Designing a minibinder for 2-C-methyl-D-erythritol 4-phosphate cytidylyltransferase

The target is 2-C-methyl-D-erythritol 4-phosphate cytidylyltransferase from Pseudomonadota, an enzyme of isoprenoid precursor synthesis. The site spans two helices and an adjoining loop.

Target sequence: MPRHIALVPAAGSGSRFGAQMPKQYLPLAGQPLIRHALATLCAHPRIDRVVVALAPEDLYWQGFDWTALGPKLMPVHCGGASRAASVRNGLWEIAGWARPEDWVLVHDAARPCLSAAMLDTLIDTLADDPVGGLLAQKVADTLKRADGADRVEATVPRDAMWQAQTPQMFRLARLADALDRCPDVTDEASAIEAAGLRPRLVAAGAANLKVTWPEDMKLAELILQTQGTDA

Starting binder: MEEMRRRHNRLWRRGSYARKGKRRRLRELLGKLYSKFARIVVLSEEGKPDEELEEEFYRDLERLTERVDRVLEEQERGGGEED

The predicted pose of the binder on its target:
Amino acid sequence: MPRHIALVPAAGSGSRFGAQMPKQYLPLAGQPLIRHALATLCAHPRIDRVVVALAPEDLYWQGFDWTALGPKLMPVHCGGASRAASVRNGLWEIAGWARPEDWVLVHDAARPCLSAAMLDTLIDTLADDPVGGLLAQKVADTLKRADGADRVEATVPRDAMWQAQTPQMFRLARLADALDRCPDVTDEASAIEAAGLRPRLVAAGAANLKVTWPEDMKLAELILQTQGTDA
Amino acid sequence: MEEMRRRHNRLWRRGSYARKGKRRRLRELLGKLYSKFARIVVLSEEGKPDEELEEEFYRDLERLTERVDRVLEEQERGGGEED
């Protein structure tokens, strides 16, 4: 049976926070931001390994104690100049011991509120899917397209519009091939789309937010409290 | 491919400051080899195997294996420090 391998790119700087310390190491509820997602992934019985793609020069990881997360955790200093490059390099590390048909779940370090139920839904929905897919959230608000002066050009219909989230789940060989052929993407699904395939959208909620701005930290903390997630 | 995996893992475990440039170059070459392998697998699954690509893969694998062996041998000659 194919394994499920989580890959967490973590080589970015988090420049929107303005700090020299990378965003994934900033505290959320007393632990580094990235630790929350890693704990959920490592504790999940259907996740076989959790690979973290760190910057080659990362000196922050060793300053934290990861032993409570257990033996699935696998930090590798293979990160690249972009998120896509870090993912591609991480896939190459995984290919060293994994099979082409194994599933890779690529997850943002800055989405700390991932839950076991979200993982179950994603894995169950995609188990027999020929392509793979991603967690996503249907757009709830009216969408506006802006002109070059930040004025409304048009209201865009929101029917069938979704905001992409992570994890994004694809077979190892398929994803590696897609990223090689389309290296300048912002997410994994985009590379699969460029290969002429159509990833499955799997519904998730606002709780799976990406911490992008400093104020998102407080919201993420409240969500973790209601989930009872242990960091 | 398994033999290259084992060699790659050894190089990563032996990382040292002095070998950083060679490790980066080897990672790039290994990545290109894995990219060809992934392409071969995808084409085979689609019923479109590419014999020329497979021949290129095995030639590249042989060249990379020789290069990795040379790097490891150089580290052994210079590496009494790692005992």

The 83-residue binder meets the site with its first two helices, mainly the second. All structures and binding effects here are computed, and however believable, none has been measured. Each candidate is made from the current lead, the best design so far, and compared with it.

What happens when the binder's second helix receives G31L?

Prediction: The candidate ranks worse and is dropped. Binder G31 only grazes target W92, and with leucine no reliable pose emerges. There may be too little room for a bulky side chain.

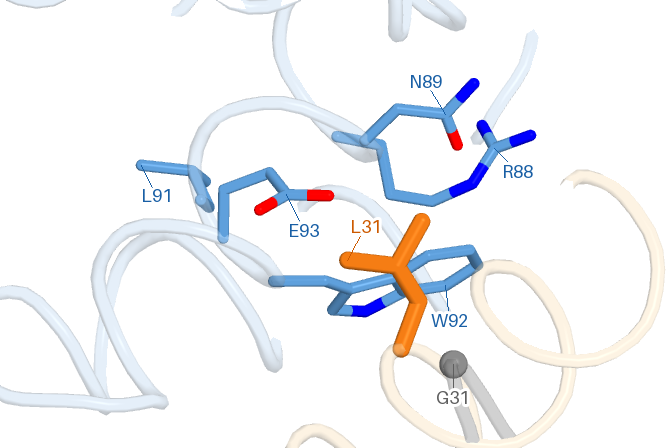
G31L overlaid on the earlier pose near target R88, W92 and E93, with the old side chain gray, the new one orange and target residues blue. Throughout, dashed lines are the polar contacts of just the one model drawn; the description keeps to bonds found in a majority of the models.

How does S35F, one turn along, fare?

Prediction: It is superior by the score and becomes the current lead. Serine's hydrogen bond to target D180 gives way to packing against target R88, A176 and D180, while binder H8 and L30 gain contact with target W92. The broader contact probably outweighs the lost bond.

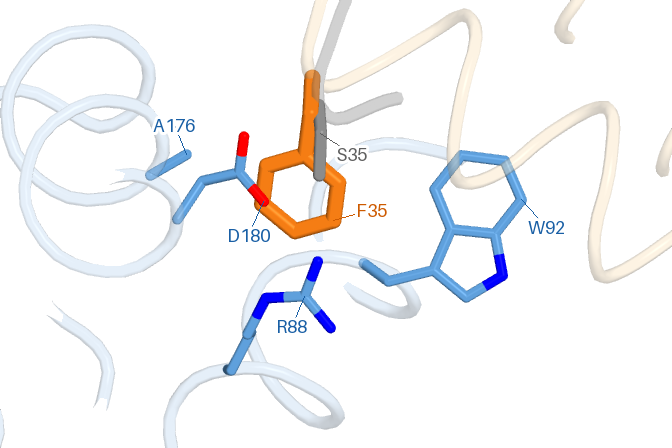
S35F with target R88, W92, A176 and D180.

What does E45S do, farther along the second helix?

Prediction: The ranking hardly moves, and glutamate stays. Its salt bridge to target R174 shrinks to a glancing contact with serine. The bridge seems dispensable, perhaps because binder E46 can pair with the same arginine.

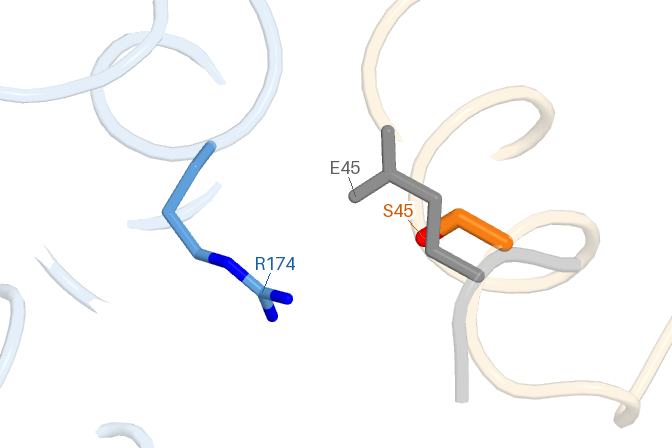
E45S with target R174.

What follows from Y34H in the same helix?

Prediction: A large predicted loss, so tyrosine remains. Binder Y34 rests against target W92 and A95, whereas the histidine variant has no dependable pose. A smaller, more polar ring may cover this nonpolar patch poorly.

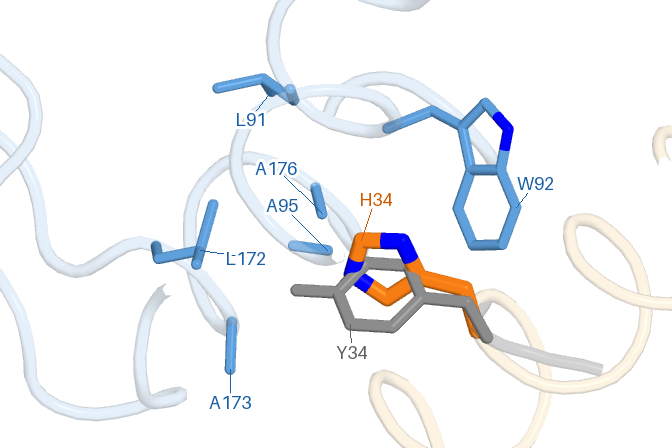
Y34H overlaid on the earlier pose near target W92, A95, L172 and A176.

How does the nearby replacement A38E compare?

Prediction: It ranks far worse and is discarded. Binder A38 sits against target A173, and glutamate leaves the pose uncertain. Crowding is a likely cause, possibly compounded by repulsion from target D177.

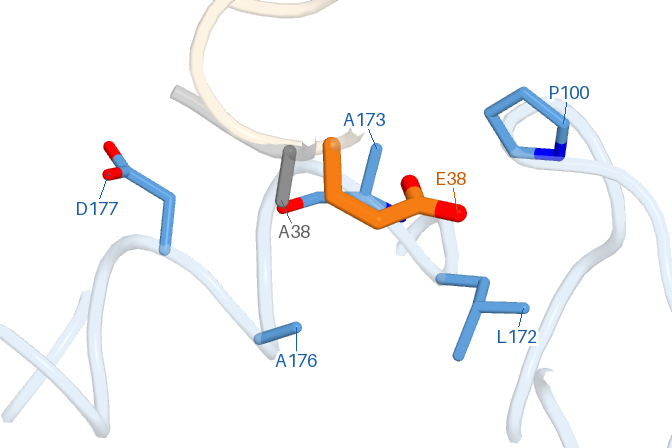
A38E overlaid on the earlier pose near target A173, A176 and D177.

What is the effect of F35W?

Prediction: It is predicted to be very harmful and is not kept. Phenylalanine's packing on target R88, A176 and D180 has no credible counterpart in the new model. Tryptophan's double ring may exceed the available space.

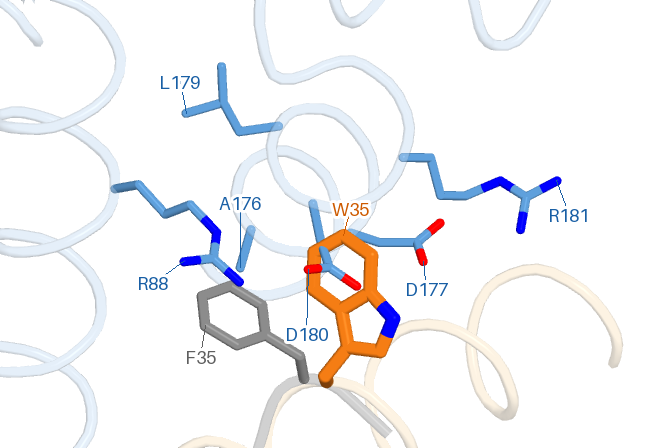
F35W overlaid on the earlier pose near target R88, A176, D177 and D180.

And F35D at the same position?

Prediction: This candidate is far inferior by the score, so phenylalanine stays. The same packing is given up, and no trustworthy pose results. Aspartate would put a negative charge beside target D180, which plausibly repels it.

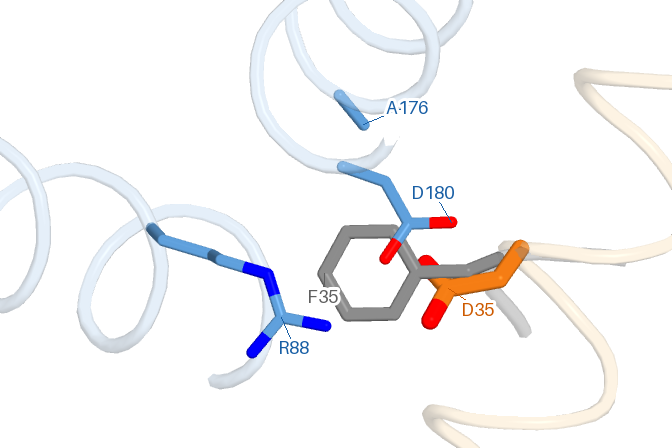
F35D overlaid on the earlier pose near target R88, A176 and D180.

What comes of L30Y in the second helix?

Prediction: A large predicted gain makes this the current lead. Leucine packs on target W92, yet tyrosine holds no consistent target contact, so its own contacts do not explain the result.

The surrounding interface shifts. Binder R5 trades a hydrogen bond to the target A98 backbone for packing on target P100, and binder W12 meets target G96. Target W92 loses binder H8 and Y34 but gains binder E28. The binder may simply be seated better.

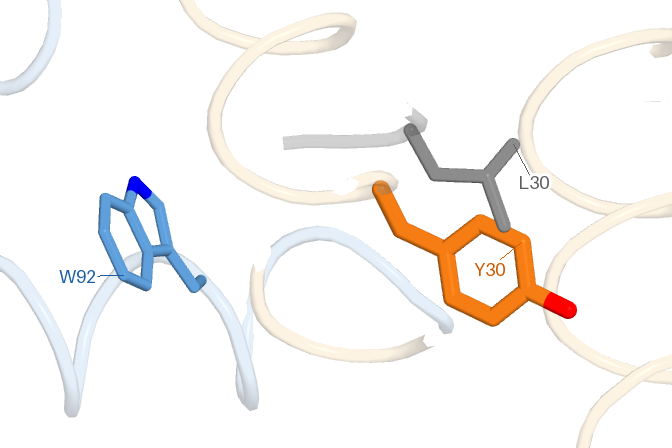
L30Y with target W92.

How does A38V perform?

Prediction: It ranks far worse and is set aside. Valine keeps alanine's contacts with target A173 and D177 and adds A176. However, binder E28, Y34 and V41 lose their packing on target W92, A176 and A173, respectively. The extra bulk seems to wedge the surfaces apart.

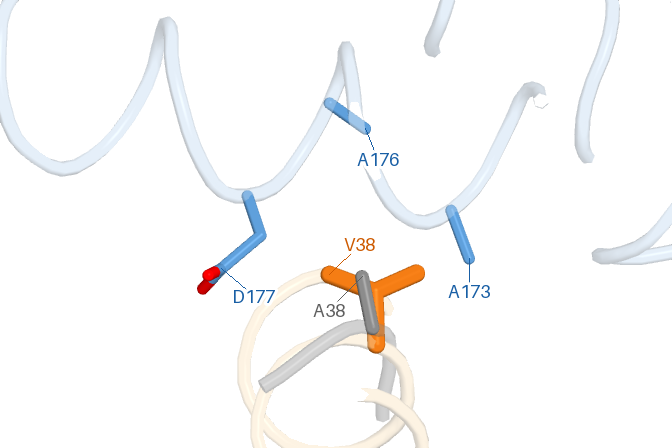
A38V with target A173, A176 and D177.

What does N9R do in the first helix?

Prediction: It is predicted to be strongly harmful and is not adopted. Asparagine brushes target A95, G96 and A98, and arginine only skims G96 and W97. Binder R5 regains its bond to the target A98 backbone and binder H8 meets target G96, but R5 leaves target P100, binder W12 leaves G96, and binder R27 loses its salt bridge to target E93. The long, charged side chain may displace the helix.

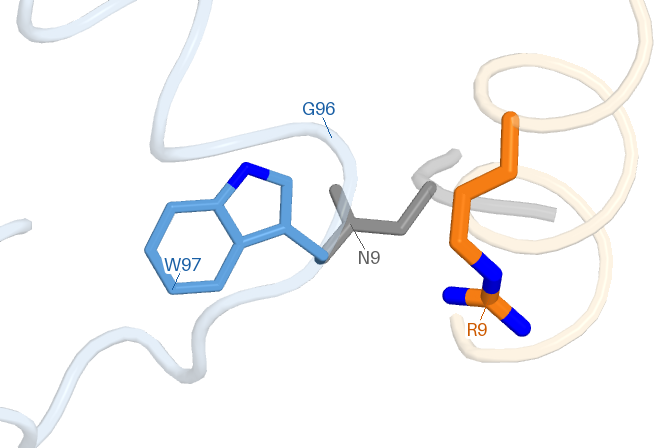
N9R with target G96 and W97, the old binder overlaid on the new pose.

Where does Y34L rank?

Prediction: Far worse, so tyrosine is retained. In the current lead, binder Y34 spans target A95, L172 and A176, while leucine reaches only A95. Together with the histidine result, this suggests the patch needs a large ring's reach.

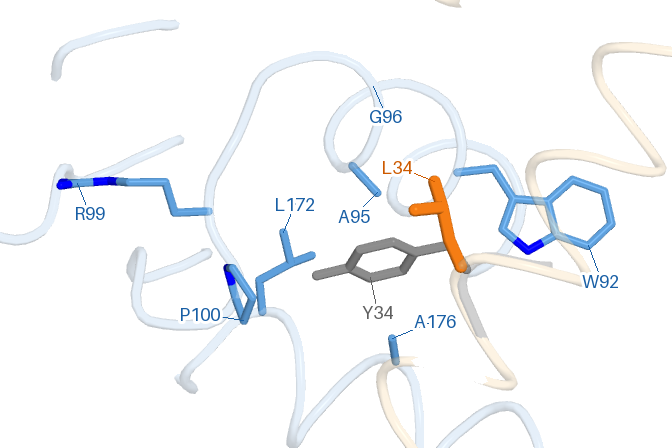
Y34L with target A95, L172 and A176.

What does F35N bring?

Prediction: A predicted gain, and a new current lead. Phenylalanine packs on target R88, W92, A176 and D180. Asparagine keeps the packing on W92 and D180 and hydrogen-bonds to both, although binder E28 loses its packing on W92. Unlike the similarly sized aspartate, a neutral amide can donate a hydrogen bond to D180, which may explain their opposite outcomes.

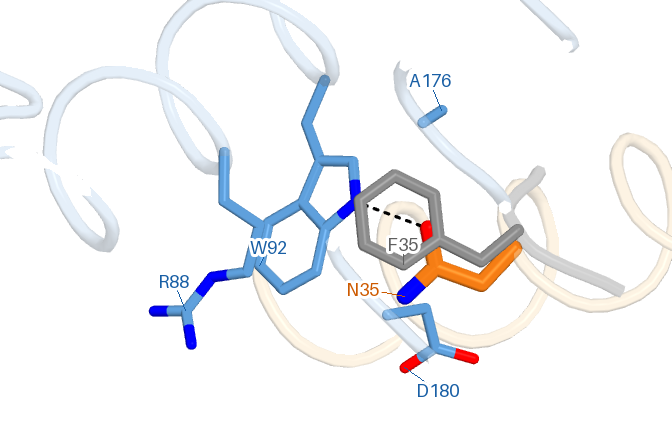
F35N with target R88, W92, A176 and D180.

How does E28Y fare, earlier in the second helix?

Prediction: It is far inferior by the score and is dropped. Binder E28 now has only marginal contact with target W92, yet tyrosine leaves no convincing pose. So faint a contact does not explain a loss this large.

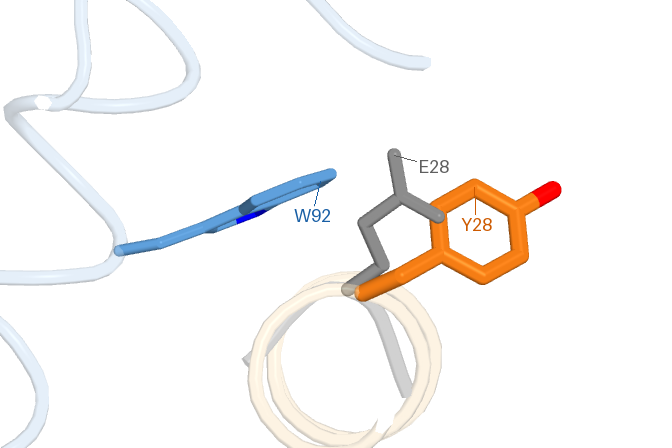
E28Y overlaid on the earlier pose near target W92.

What results from N9Q?

Prediction: It is predicted to be helpful and joins the current lead. Where asparagine just brushes target A95 through A98, glutamine hydrogen-bonds to the backbone of A95 and A98 and packs on G96 and W97. One extra methylene apparently brings the amide within reach, without arginine's bulk and charge.

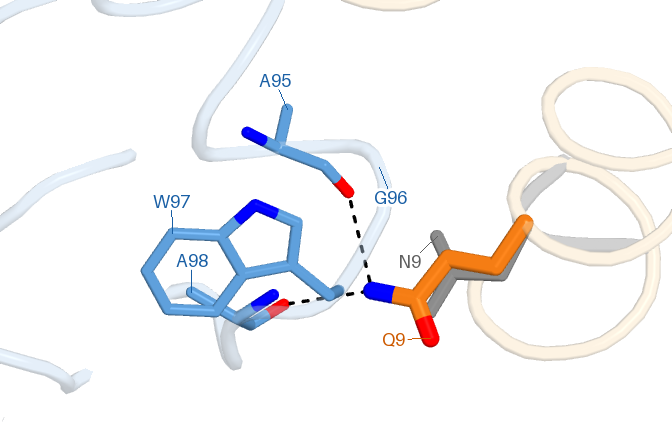
N9Q with target A95, G96, W97 and A98.

What about Y58W in the third helix?

Prediction: It is predicted to be harmless but no improvement, so tyrosine stays. Neither ring has lasting contact with the target, consistent with the unchanged ranking.

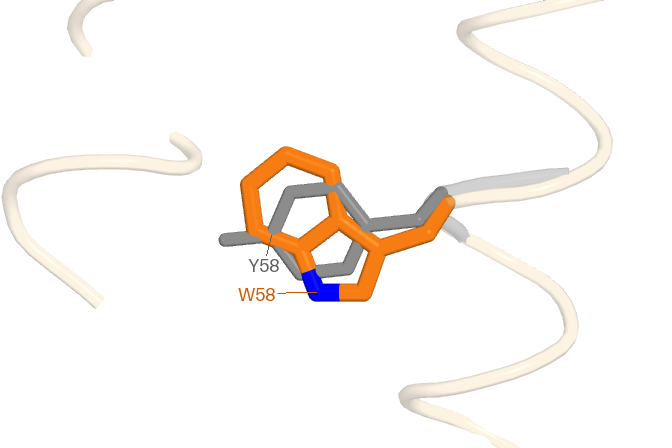
Y58W, with no target residue close enough to draw.

How does R13K, in the first helix, compare?

Prediction: It ranks about the same and is not carried forward. Neither side chain engages the target steadily, and the positive charge is preserved.

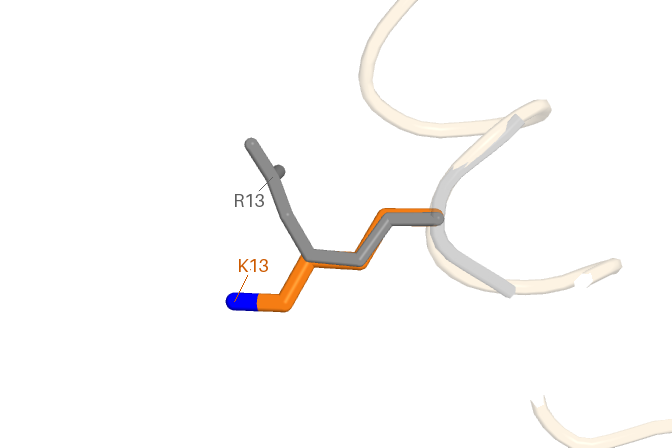
R13K, with no target residue close enough to draw.

What is the outcome of A38T?

Prediction: A large predicted loss leaves alanine in place. Binder A38 fits against target A173 and D177, but threonine yields no reliable pose. Since charged, nonpolar and polar replacements all rank far worse here, size is the likely common problem.

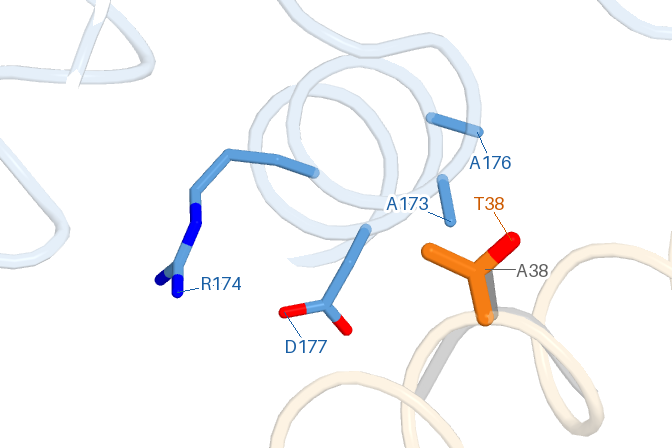
A38T overlaid on the earlier pose near target A173, R174, A176 and D177.

The best design overall carries N9Q+L30Y+S35N relative to the start, ranks far better, and has a confidently predicted interface.

Final binder: MEEMRRRHQRLWRRGSYARKGKRRRLRELYGKLYNKFARIVVLSEEGKPDEELEEEFYRDLERLTERVDRVLEEQERGGGEED

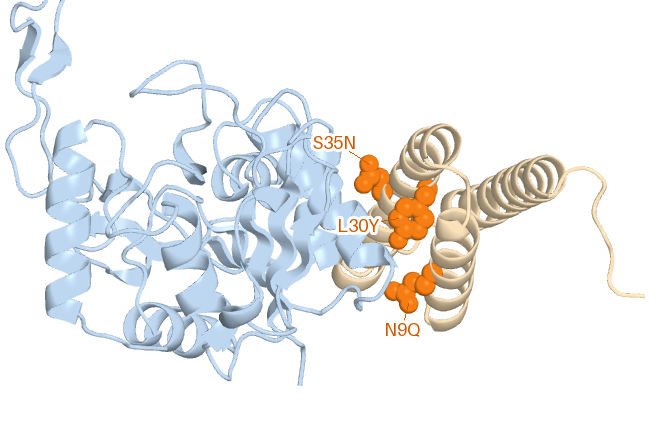
The final complex, with the target pale blue, the binder pale orange and side chains that differ from the start as orange spheres.

For this target, the predictions favor a close-fitting second helix. Binder position 34 prefers tyrosine, spanning target A95, L172 and A176. Position 38 needs a side chain as small as alanine, and glycine is preferred to leucine at 31. Position 35 accommodates phenylalanine but does best with asparagine bonding to target W92 and D180. Glutamine at binder position 9 and tyrosine at 30 both hydrogen-bond to the target backbone around A95 in the final model, though the tyrosine's bonds are not evident when it first enters.

Around this core, binder F37 and V41 pack on target P100, and binder R27, R39 and E46 pair with target E93, D177 and R174, respectively, though none is tested by replacement. Binder positions 13, 45 and 58 tolerate the changes tried. The predictions argue against added bulk at binder positions 31 and 38, histidine or leucine at 34, tryptophan or aspartate at 35, arginine at 9 and tyrosine at 28.